# Mutating a minibinder against a RelE/ParE family toxin

The binder covers a mostly helical surface of a type II toxin-antitoxin system RelE/ParE family toxin from Bacillota, where aromatic and aliphatic side chains lie among several acidic ones.

Target sequence: MRYSVSVSDLAYEQYDKFLDYIYHTLLNPQAADSLMQDFDATIGILGMQAESFGYCKSEHLRKQGFHKIHFKRHRYLFVYRVKQDSVIVEGMYHELQDYENAIG

Starting design, a 65-residue minibinder with two helices: NQKRKYSEAFLNRTGAMLAKRVKVGEERIKASGLSEEEAQKKIQALKERAQKKMQRHEAFFNAQQ

In silico complex, binder last:
């Protein structure tokens, strides 16, 4: 594992709200469970190759070092930063959100 | 039925996930350099948030019976 990956309180709250929506509103426990697996897999990818994924598009986020990585199975993404051998997942968003304006 | 089976699996996995998150968060709070009083307040808040989330899932599952 090349990077120590941590998840911010905000990113966990966003993740929990997505799970809650899928499970309680959409009544789809299979999709909720699948998202949990995809979340863990994406954390694993960051632990191995966090610097392989591009920066956010907006200039102010790019200058602050914000990267993004898309989930493989579901239309979610992490926004994260790399500091030496540490990765901090700063947020989790749906791809349809205006997430670059929601950060910071 | 199959939907109930997936709901039980989700509850079990979510419970394990939240327990691990609390343990990791507690370790980080203890290592953060906060005063003991501030650290304990954050640890308690972390545990309470996890408990509320689990209680909500359990209540929803029980209402589906």
């Amino acid at each position: 594992m090349r990077y120590s990956v941590s998840v911010s309180d905000l990113a966990y709250e966003q993740y929990d709200k997505f799970l809650d929506y899928i499970y309680h509103t959409l009544l789809n426990p299979q999709a909720a469970d699948s998202l949990m697996q995809d979340f863990d897999a994406t954390i694993g990818i960051l632990g191995m190759q966090a610097e392989s994924f591009g920066y956010c598009k907006s200039e102010h986020l790019r200058k602050q070092g914000f990267h993004k990585i898309h989930f493989k199975r579901h239309r979610y993404l992490f926004v994260y930063r790399v500091k030496q051998d540490s990765v901090i997942v700063e947020g989790m968003y749906h791809e349809l959100q205006d997430y670059e304006n929601a950060i910071g | 039925n199959q939907k109930r089976k997936y709901s039980e699996a989700f509850l079990n996995r979510t419970g394990a996930m939240l327990a691990k998150r609390v343990k990791v968060g507690e370790e980080r709070i203890k290592a953060s350099g906060l005063s003991e009083e501030e650290a304990q307040k954050k640890i308690q808040a972390l545990k309470e948030r996890a408990q509320k989330k689990m209680q909500r899932h359990e209540a929803f599952f029980n209402a589906q019976q």

On the target, Tyr23, Leu27, Pro29, Ala32 and Met36 offer nonpolar surface, while Asp16, Asp20 and Asp33 carry negative charge. All structures are predictions, and each effect comes from comparing computed interfaces, not from measurement. Every mutant is made from the best design so far and compared with it.

## Tyr6Glu

Tyr6, early in the binder's first helix, rests against the target's Pro29 and Gln30. With glutamate here, the design is predicted to bind better, and Tyr6Glu is carried forward. Glu6 still touches Pro29 but leaves Gln30. The aromatic ring seems dispensable, although the contacts do not explain the gain.

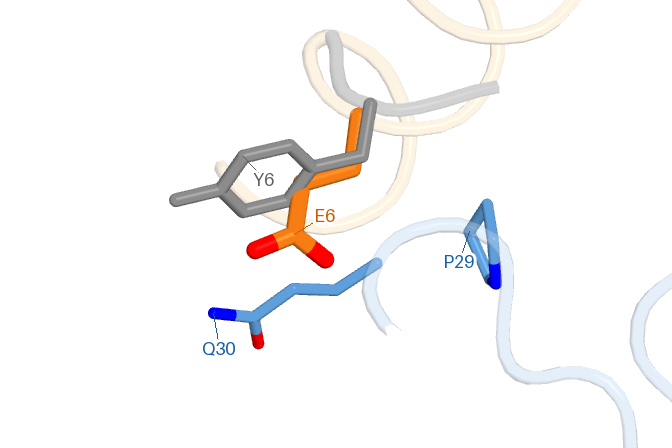
Tyr6Glu beside target Pro29 and Gln30, with the old side chain in gray, the new one in orange and target residues in blue. In every panel, a dashed line is a polar contact in that particular model; the text follows the consensus of the predictions, so the two can differ.

## Phe10Tyr

Phe10 in the first helix sits among the target's Tyr23, Ala32 and Met36. The tyrosine mutant is expected to be a weaker binder, so Phe10 stays. The new ring has the same neighbors, but elsewhere binder Lys3 loses its hold on target Leu27 and Pro29, and binder His57 loses its hydrogen bond to target His24. The added hydroxyl may suit this largely nonpolar site poorly and shift the binder.

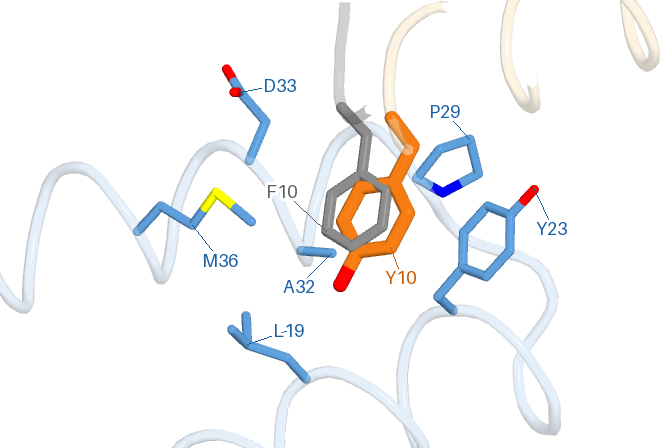
Phe10Tyr among target residues including Tyr23, Ala32 and Met36.

## Glu6Ser/Ser7Thr/Arg28Pro/Phe60Val

In the first helix, Glu6 touches target Pro29, Ser7 grazes Tyr23 and Pro29, and Arg28 hydrogen-bonds to the target's Val5 backbone and lies against its Ser6. Phe60 in the second helix covers target Tyr23, His24 and Leu27.

This mutant is predicted to bind far worse and is dropped. It has no reliable modelled position on the target. Proline may disrupt the helix and valine offers less surface than phenylalanine, but the four effects cannot be separated.

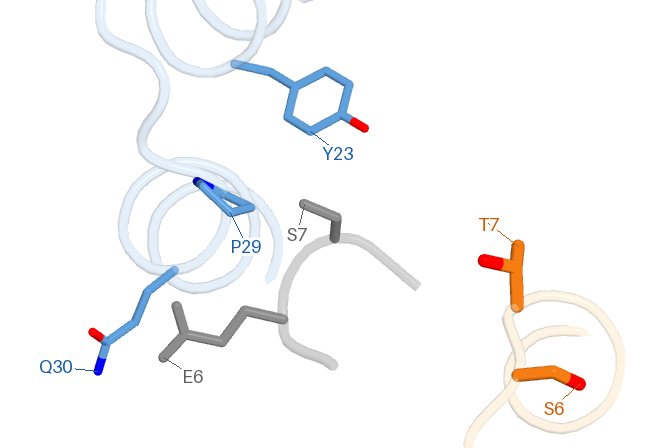
Ser7Thr and Glu6Ser laid onto the earlier design's pose, near target Tyr23, Pro29 and Gln30.

## Arg21Glu

Arg21 in the first helix leans on target Tyr12 and forms a salt bridge with Asp16. Reversing its charge gives what is expected to be a much weaker binder, and arginine is retained. No dependable bound arrangement emerges. The likely reason is that glutamate replaces attraction to Asp16 with repulsion.

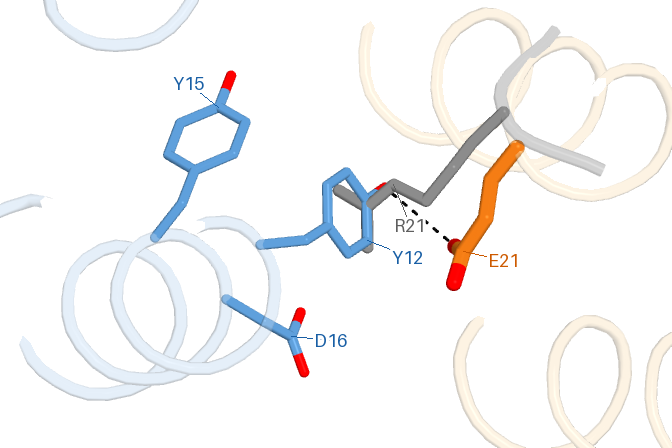
Arg21Glu with target Tyr12, Tyr15 and Asp16.

## Lys3Leu/Ser7Met/Arg21Val/His57Arg

Binder Lys3 hydrogen-bonds to the target's Leu27 backbone and touches Pro29, Ser7 skims Tyr23 and Pro29, and Arg21 engages Tyr12 and Asp16. His57, in the second helix, rests on target His24 and hydrogen-bonds to it.

Predicted binding is far worse, and none of the mutations is kept. The placement is too uncertain to read new contacts. Losing the Arg21 salt bridge is a plausible cause, though the other mutations may contribute.

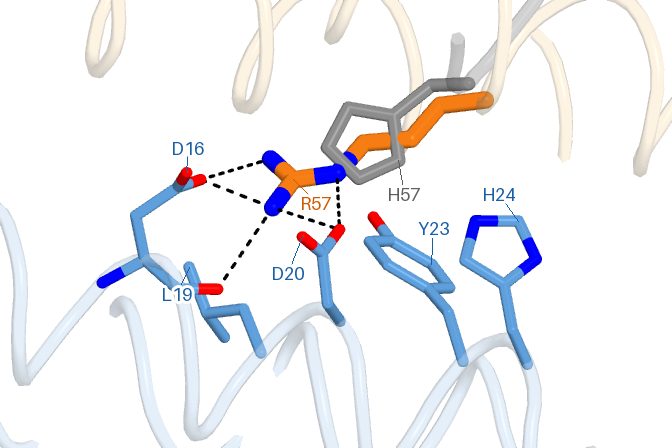
His57Arg near target residues including Asp20, Tyr23 and His24.

## Glu6Asp/Leu11Ser/Arg21Ala/Arg56Ile

Binder Glu6 contacts target Pro29, Leu11 only brushes Tyr23, and Arg21 holds Tyr12 and Asp16. Arg56 in the second helix pairs with target Asp20 and lies against His24.

The mutant is expected to be a far weaker binder and is set aside. It cannot be placed on the target with confidence. Removing both arginines that face these aspartates probably costs electrostatic attraction, but no single mutation is isolated.

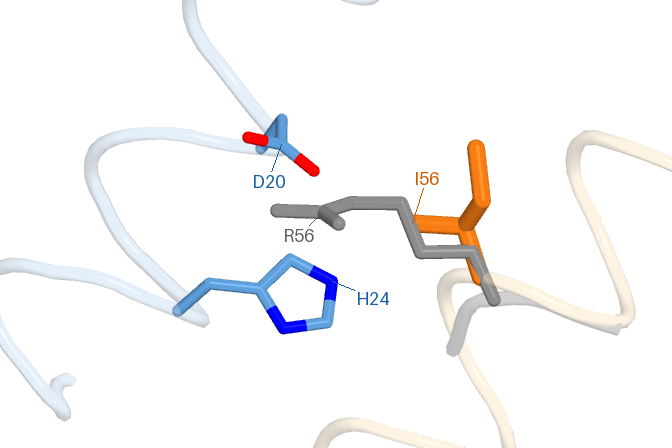
Arg56Ile laid onto the earlier design's pose, beside target Asp20 and His24.

## Lys3Gln

Lys3, at the start of the first helix, reaches the target's Leu27 backbone and Pro29. The glutamine mutant is predicted to bind about as well and is not adopted. Gln3 keeps the Pro29 contact without the hydrogen bond, and binder Arg28 comes away from target Ser6. A positive charge at position 3 appears unnecessary.

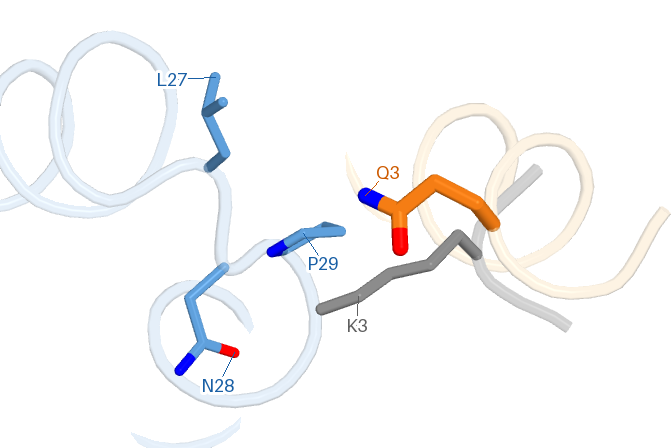
Lys3Gln beside target Leu27, Asn28 and Pro29.

## Arg21Tyr

An aromatic ring replaces binder Arg21, the partner of target Tyr12 and Asp16. This design is predicted to bind much worse, so Arg21 remains. The mutant settles into no trustworthy bound position. Tyrosine could in principle stack on Tyr12, but it cannot form a salt bridge with Asp16, which suggests that the charge matters.

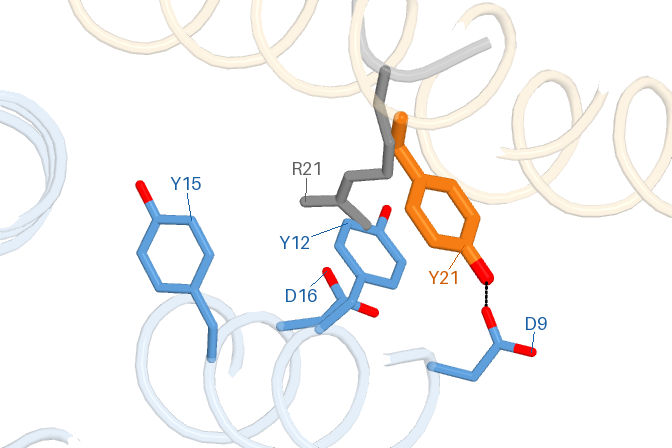
Arg21Tyr with target Asp9, Tyr12, Tyr15 and Asp16.

## His57Leu/Phe60Ala

In the second helix, His57 hydrogen-bonds to target His24, and Phe60 spreads over Tyr23, His24 and Leu27. The double mutant is expected to be a much weaker binder and is discarded.

Leu57 meets Tyr23, while Ala60 hardly reaches His24. Binder Lys3 also parts from target Pro29, Lys53 from Glu13, and Arg56 from His24. Removing both rings and the hydrogen bond probably leaves this patch poorly covered.

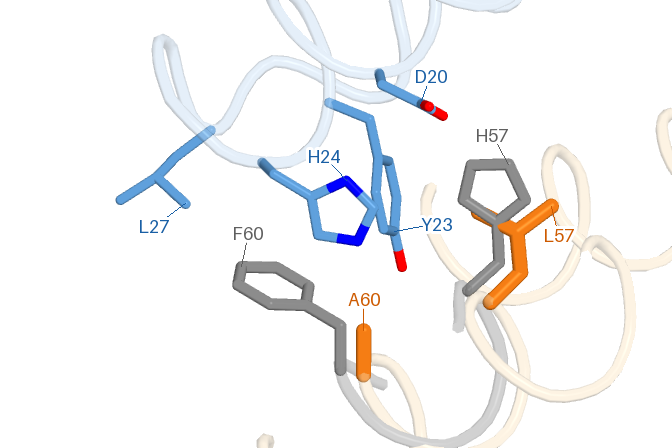
His57Leu/Phe60Ala opposite target Asp20, Tyr23, His24 and Leu27.

## Lys53Ile/Arg56Lys

Lys53 in the second helix forms salt bridges with target Glu13 and Asp16. One turn along, Arg56 pairs with Asp20 and touches His24. The mutant is predicted to bind far better and becomes the best design so far.

Ile53 lies against Asp16, and Lys56 keeps both of the arginine's partners. Binder Arg49 now forms a salt bridge with Asp16 and Glu6 reaches target Gln30, while Met17 loses target Tyr15 and Leu19. The charges may pair more favorably in this arrangement, but neither mutation can take the credit alone.

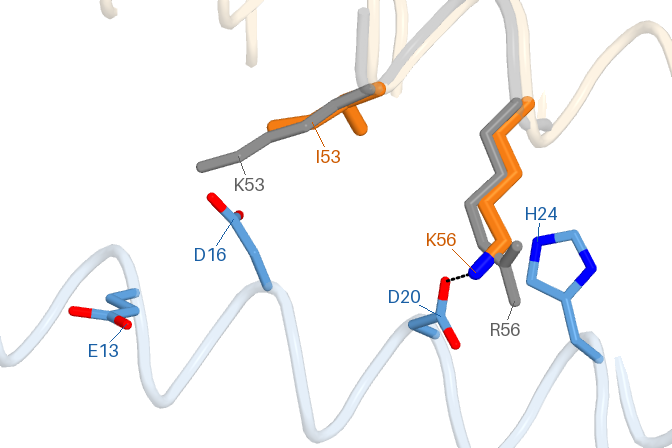
Lys53Ile/Arg56Lys along target Glu13, Asp16, Asp20 and His24.

## Lys3Gln/Arg49Lys

Binder Lys3 contacts the target's Leu27 backbone and Pro29, and Arg49 in the second helix pairs with Asp16. Predicted binding is essentially unchanged, and the pair is not kept. Gln3 only skims Pro29, Lys49 pairs with target Glu13 instead, and binder Met17 regains target Tyr15. One salt bridge may simply substitute for another.

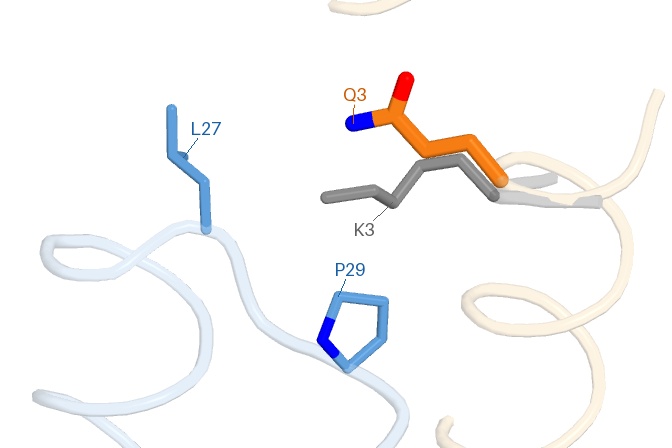
Lys3Gln near target Leu27 and Pro29.

## Gln40Glu

Gln40, in the binder's second helix, has no persistent contact with the target. The mutant is expected to be neither a stronger nor a weaker binder, so Gln40 stays. Glu40 finds no steady partner either, and is probably too distant for its charge to matter.

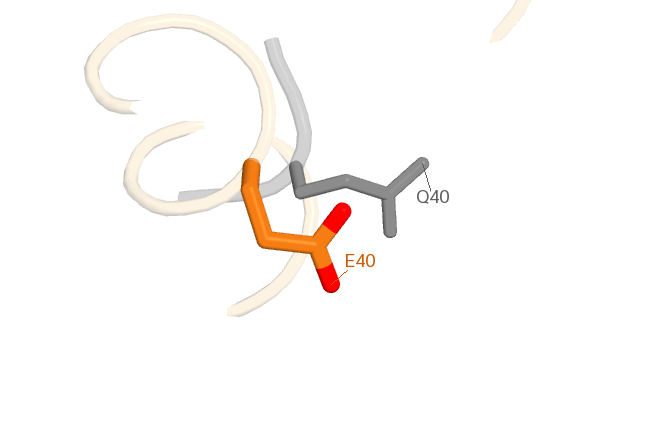
Gln40Glu, with no target residue close enough to be drawn.

## Lys3Gln/Thr14Leu

Binder Lys3 meets target Leu27 and Pro29, while Thr14, further along the first helix, just reaches Met36. This mutant is predicted to bind about equally well, leaving the best design so far in place.

Here Gln3 keeps both the backbone hydrogen bond and the Pro29 contact, and Leu14 settles against Met36. Binder Met17 and His57 gain packing with target Tyr15 and His24, respectively. The added contacts bring no evident benefit.

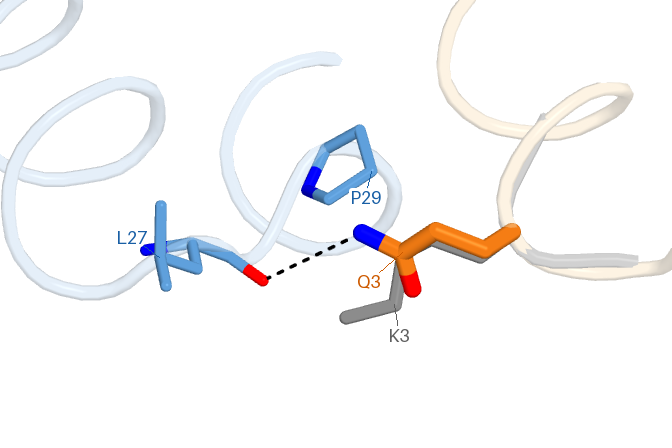
Lys3Gln with target Leu27 and Pro29.

## His57Tyr/Phe60Thr

Binder His57 now rests on target Tyr23 and hydrogen-bonds to His24, while Phe60 covers both of these and Leu27. The mutant is expected to be a comparable binder and is not carried forward.

Tyr57 hydrogen-bonds to the target's Asp20 backbone and contacts Asp20, Tyr23 and His24. Thr60 touches Tyr23 and hydrogen-bonds to His24 but misses Leu27, and binder Leu11 closes onto Tyr23. Unlike His57Leu/Phe60Ala, this pair retains a ring and hydrogen bonding, which may be why it is tolerated.

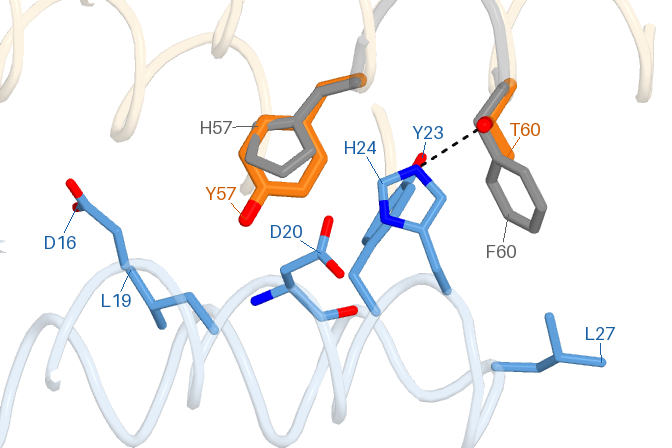
His57Tyr/Phe60Thr against target residues including Asp20, Tyr23, His24 and Leu27.

## Thr14Leu

Binder Thr14, in glancing contact with target Met36, is now mutated alone. The design is predicted to bind much as before, and the mutation is not adopted. Leu14 packs against Met36 and binder Met17 against target Tyr15, while binder His57 trades its hydrogen bond to His24 for packing. These changes may offset one another.

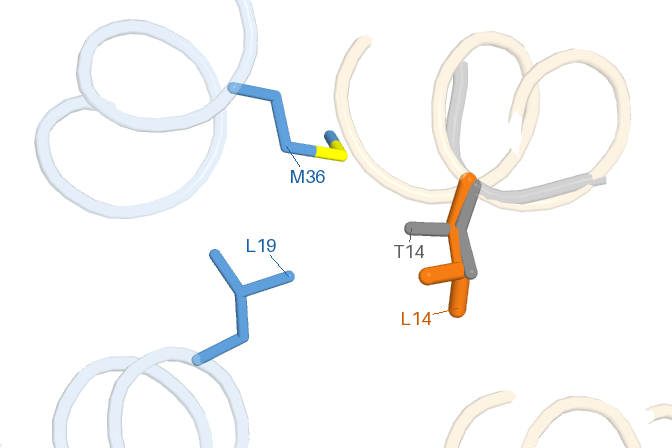
Thr14Leu beside target Leu19 and Met36.

## Lys3Gln/Ala9Lys/Thr14Leu/His57Tyr

Binder Lys3 contacts target Leu27 and Pro29, Ala9 and Thr14 lightly brush Asp33 and Met36, respectively, and His57 engages Tyr23 and His24. The combination is expected to be a stronger binder, and all four mutations are carried forward.

Gln3 preserves the lysine's contacts, Lys9 lies against Asp33, and Leu14 against Met36. Tyr57 hydrogen-bonds to the target's Asp20 backbone while touching Tyr23 and His24. Binder Ile53 leaves target Asp16.

Since Lys3Gln/Thr14Leu is neutral by itself, the gain may come from a positive charge near Asp33, from Tyr57 with Phe60 still present, or from the mutations acting together.

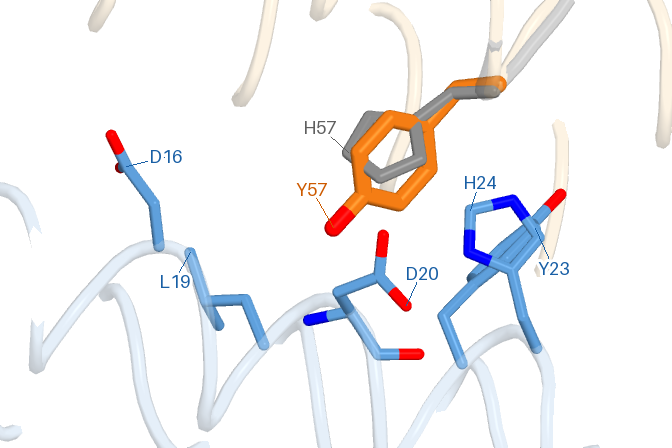
His57Tyr among target residues including Asp20, Tyr23 and His24.

## Arg21Tyr/Arg28His

Binder Arg21 contacts target Tyr12 and Asp16, and Arg28 reaches the target strand at Val5 and Ser6. With both replaced, the design is predicted to bind far worse, so the arginines stay.

Tyr21 touches Tyr12 without the salt bridge, and His28 has no lasting contact. Binder Lys9 loses target Asp33 and Arg49 loses Asp16. Binder Lys56 picks up Asp16, and Tyr57 adds packing with target Leu19 and Asp20, apparently without compensating. Given its earlier result alone, Arg21Tyr could account for much of the loss.

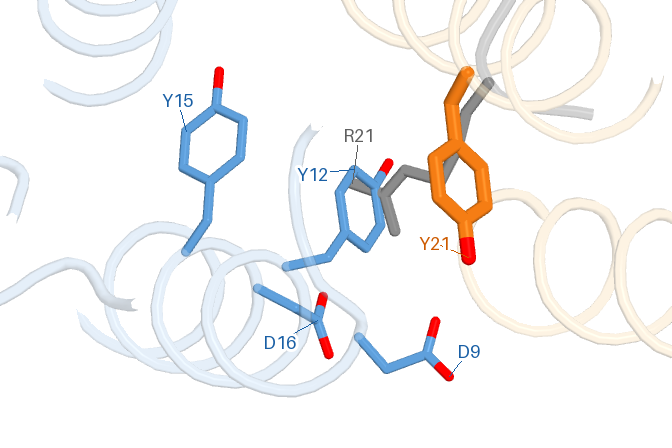
Arg21Tyr near target Asp9, Tyr12, Tyr15 and Asp16.

## Arg21Ser

A small polar side chain replaces binder Arg21, which spans target Tyr12 and Asp16. The result is expected to be a far weaker binder and is not kept. Ser21 makes no consistent contact, and binder Lys9 and Arg28 lose their packing with target Asp33 and Ser6, respectively. As with glutamate and tyrosine, the likely problem is the absence of a long, positively charged side chain.

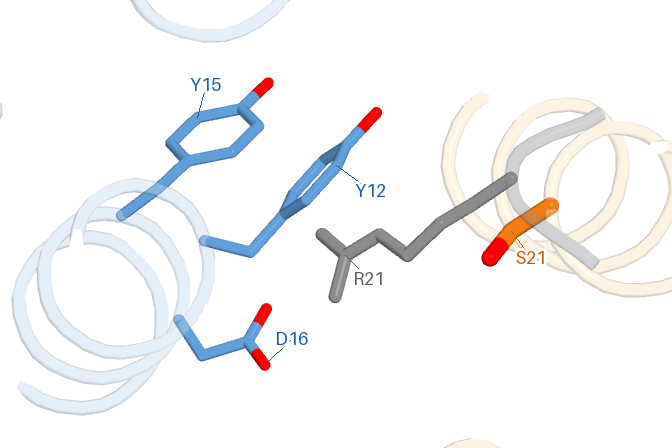
Arg21Ser with target Tyr12, Tyr15 and Asp16.

## Lys3Gln/Tyr6Glu/Ala9Lys/Thr14Leu/Lys53Ile/Arg56Lys/His57Tyr

The best design overall carries these seven mutations. It is predicted to bind far better than the starting design, and its interface is modelled with confidence.

Final sequence: NQQRKESEKFLNRLGAMLAKRVKVGEERIKASGLSEEEAQKKIQALKERAQKIMQKYEAFFNAQQ

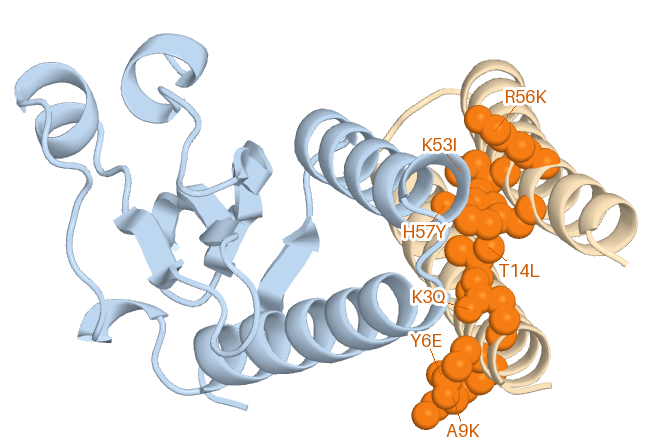
The whole final complex, with the target in pale blue, the binder in pale orange and side chains that differ from the start as orange spheres.

## What this target wants from a binder

The predictions favor positive side chains facing the target's aspartates. The clearest case is binder Arg21, against target Tyr12 and Asp16, where glutamate, tyrosine and serine each cause a large predicted loss. Binder Arg49, Lys56 and Arg13 add salt bridges to Asp16, Asp20 and Asp33, respectively, although Arg13 is never varied. Not every charge is needed, since Lys53 gives way to isoleucine, alongside Arg56Lys, in the largest predicted gain.

The predictions also favor aromatic cover around target Tyr23. Binder position 10, which reaches Ala32 and Met36 as well, prefers phenylalanine to tyrosine. Binder Tyr57 and Phe60 together cover Tyr23, His24 and Leu27, with a hydrogen bond to the Asp20 backbone. Elsewhere, position 6 prefers glutamate to tyrosine, while positions 3, 14 and 40 tolerate the single mutations tried.

The changes to avoid, on these predictions, are replacing Arg21, adding a hydroxyl to Phe10, and exchanging the rings at both 57 and 60 for aliphatic side chains.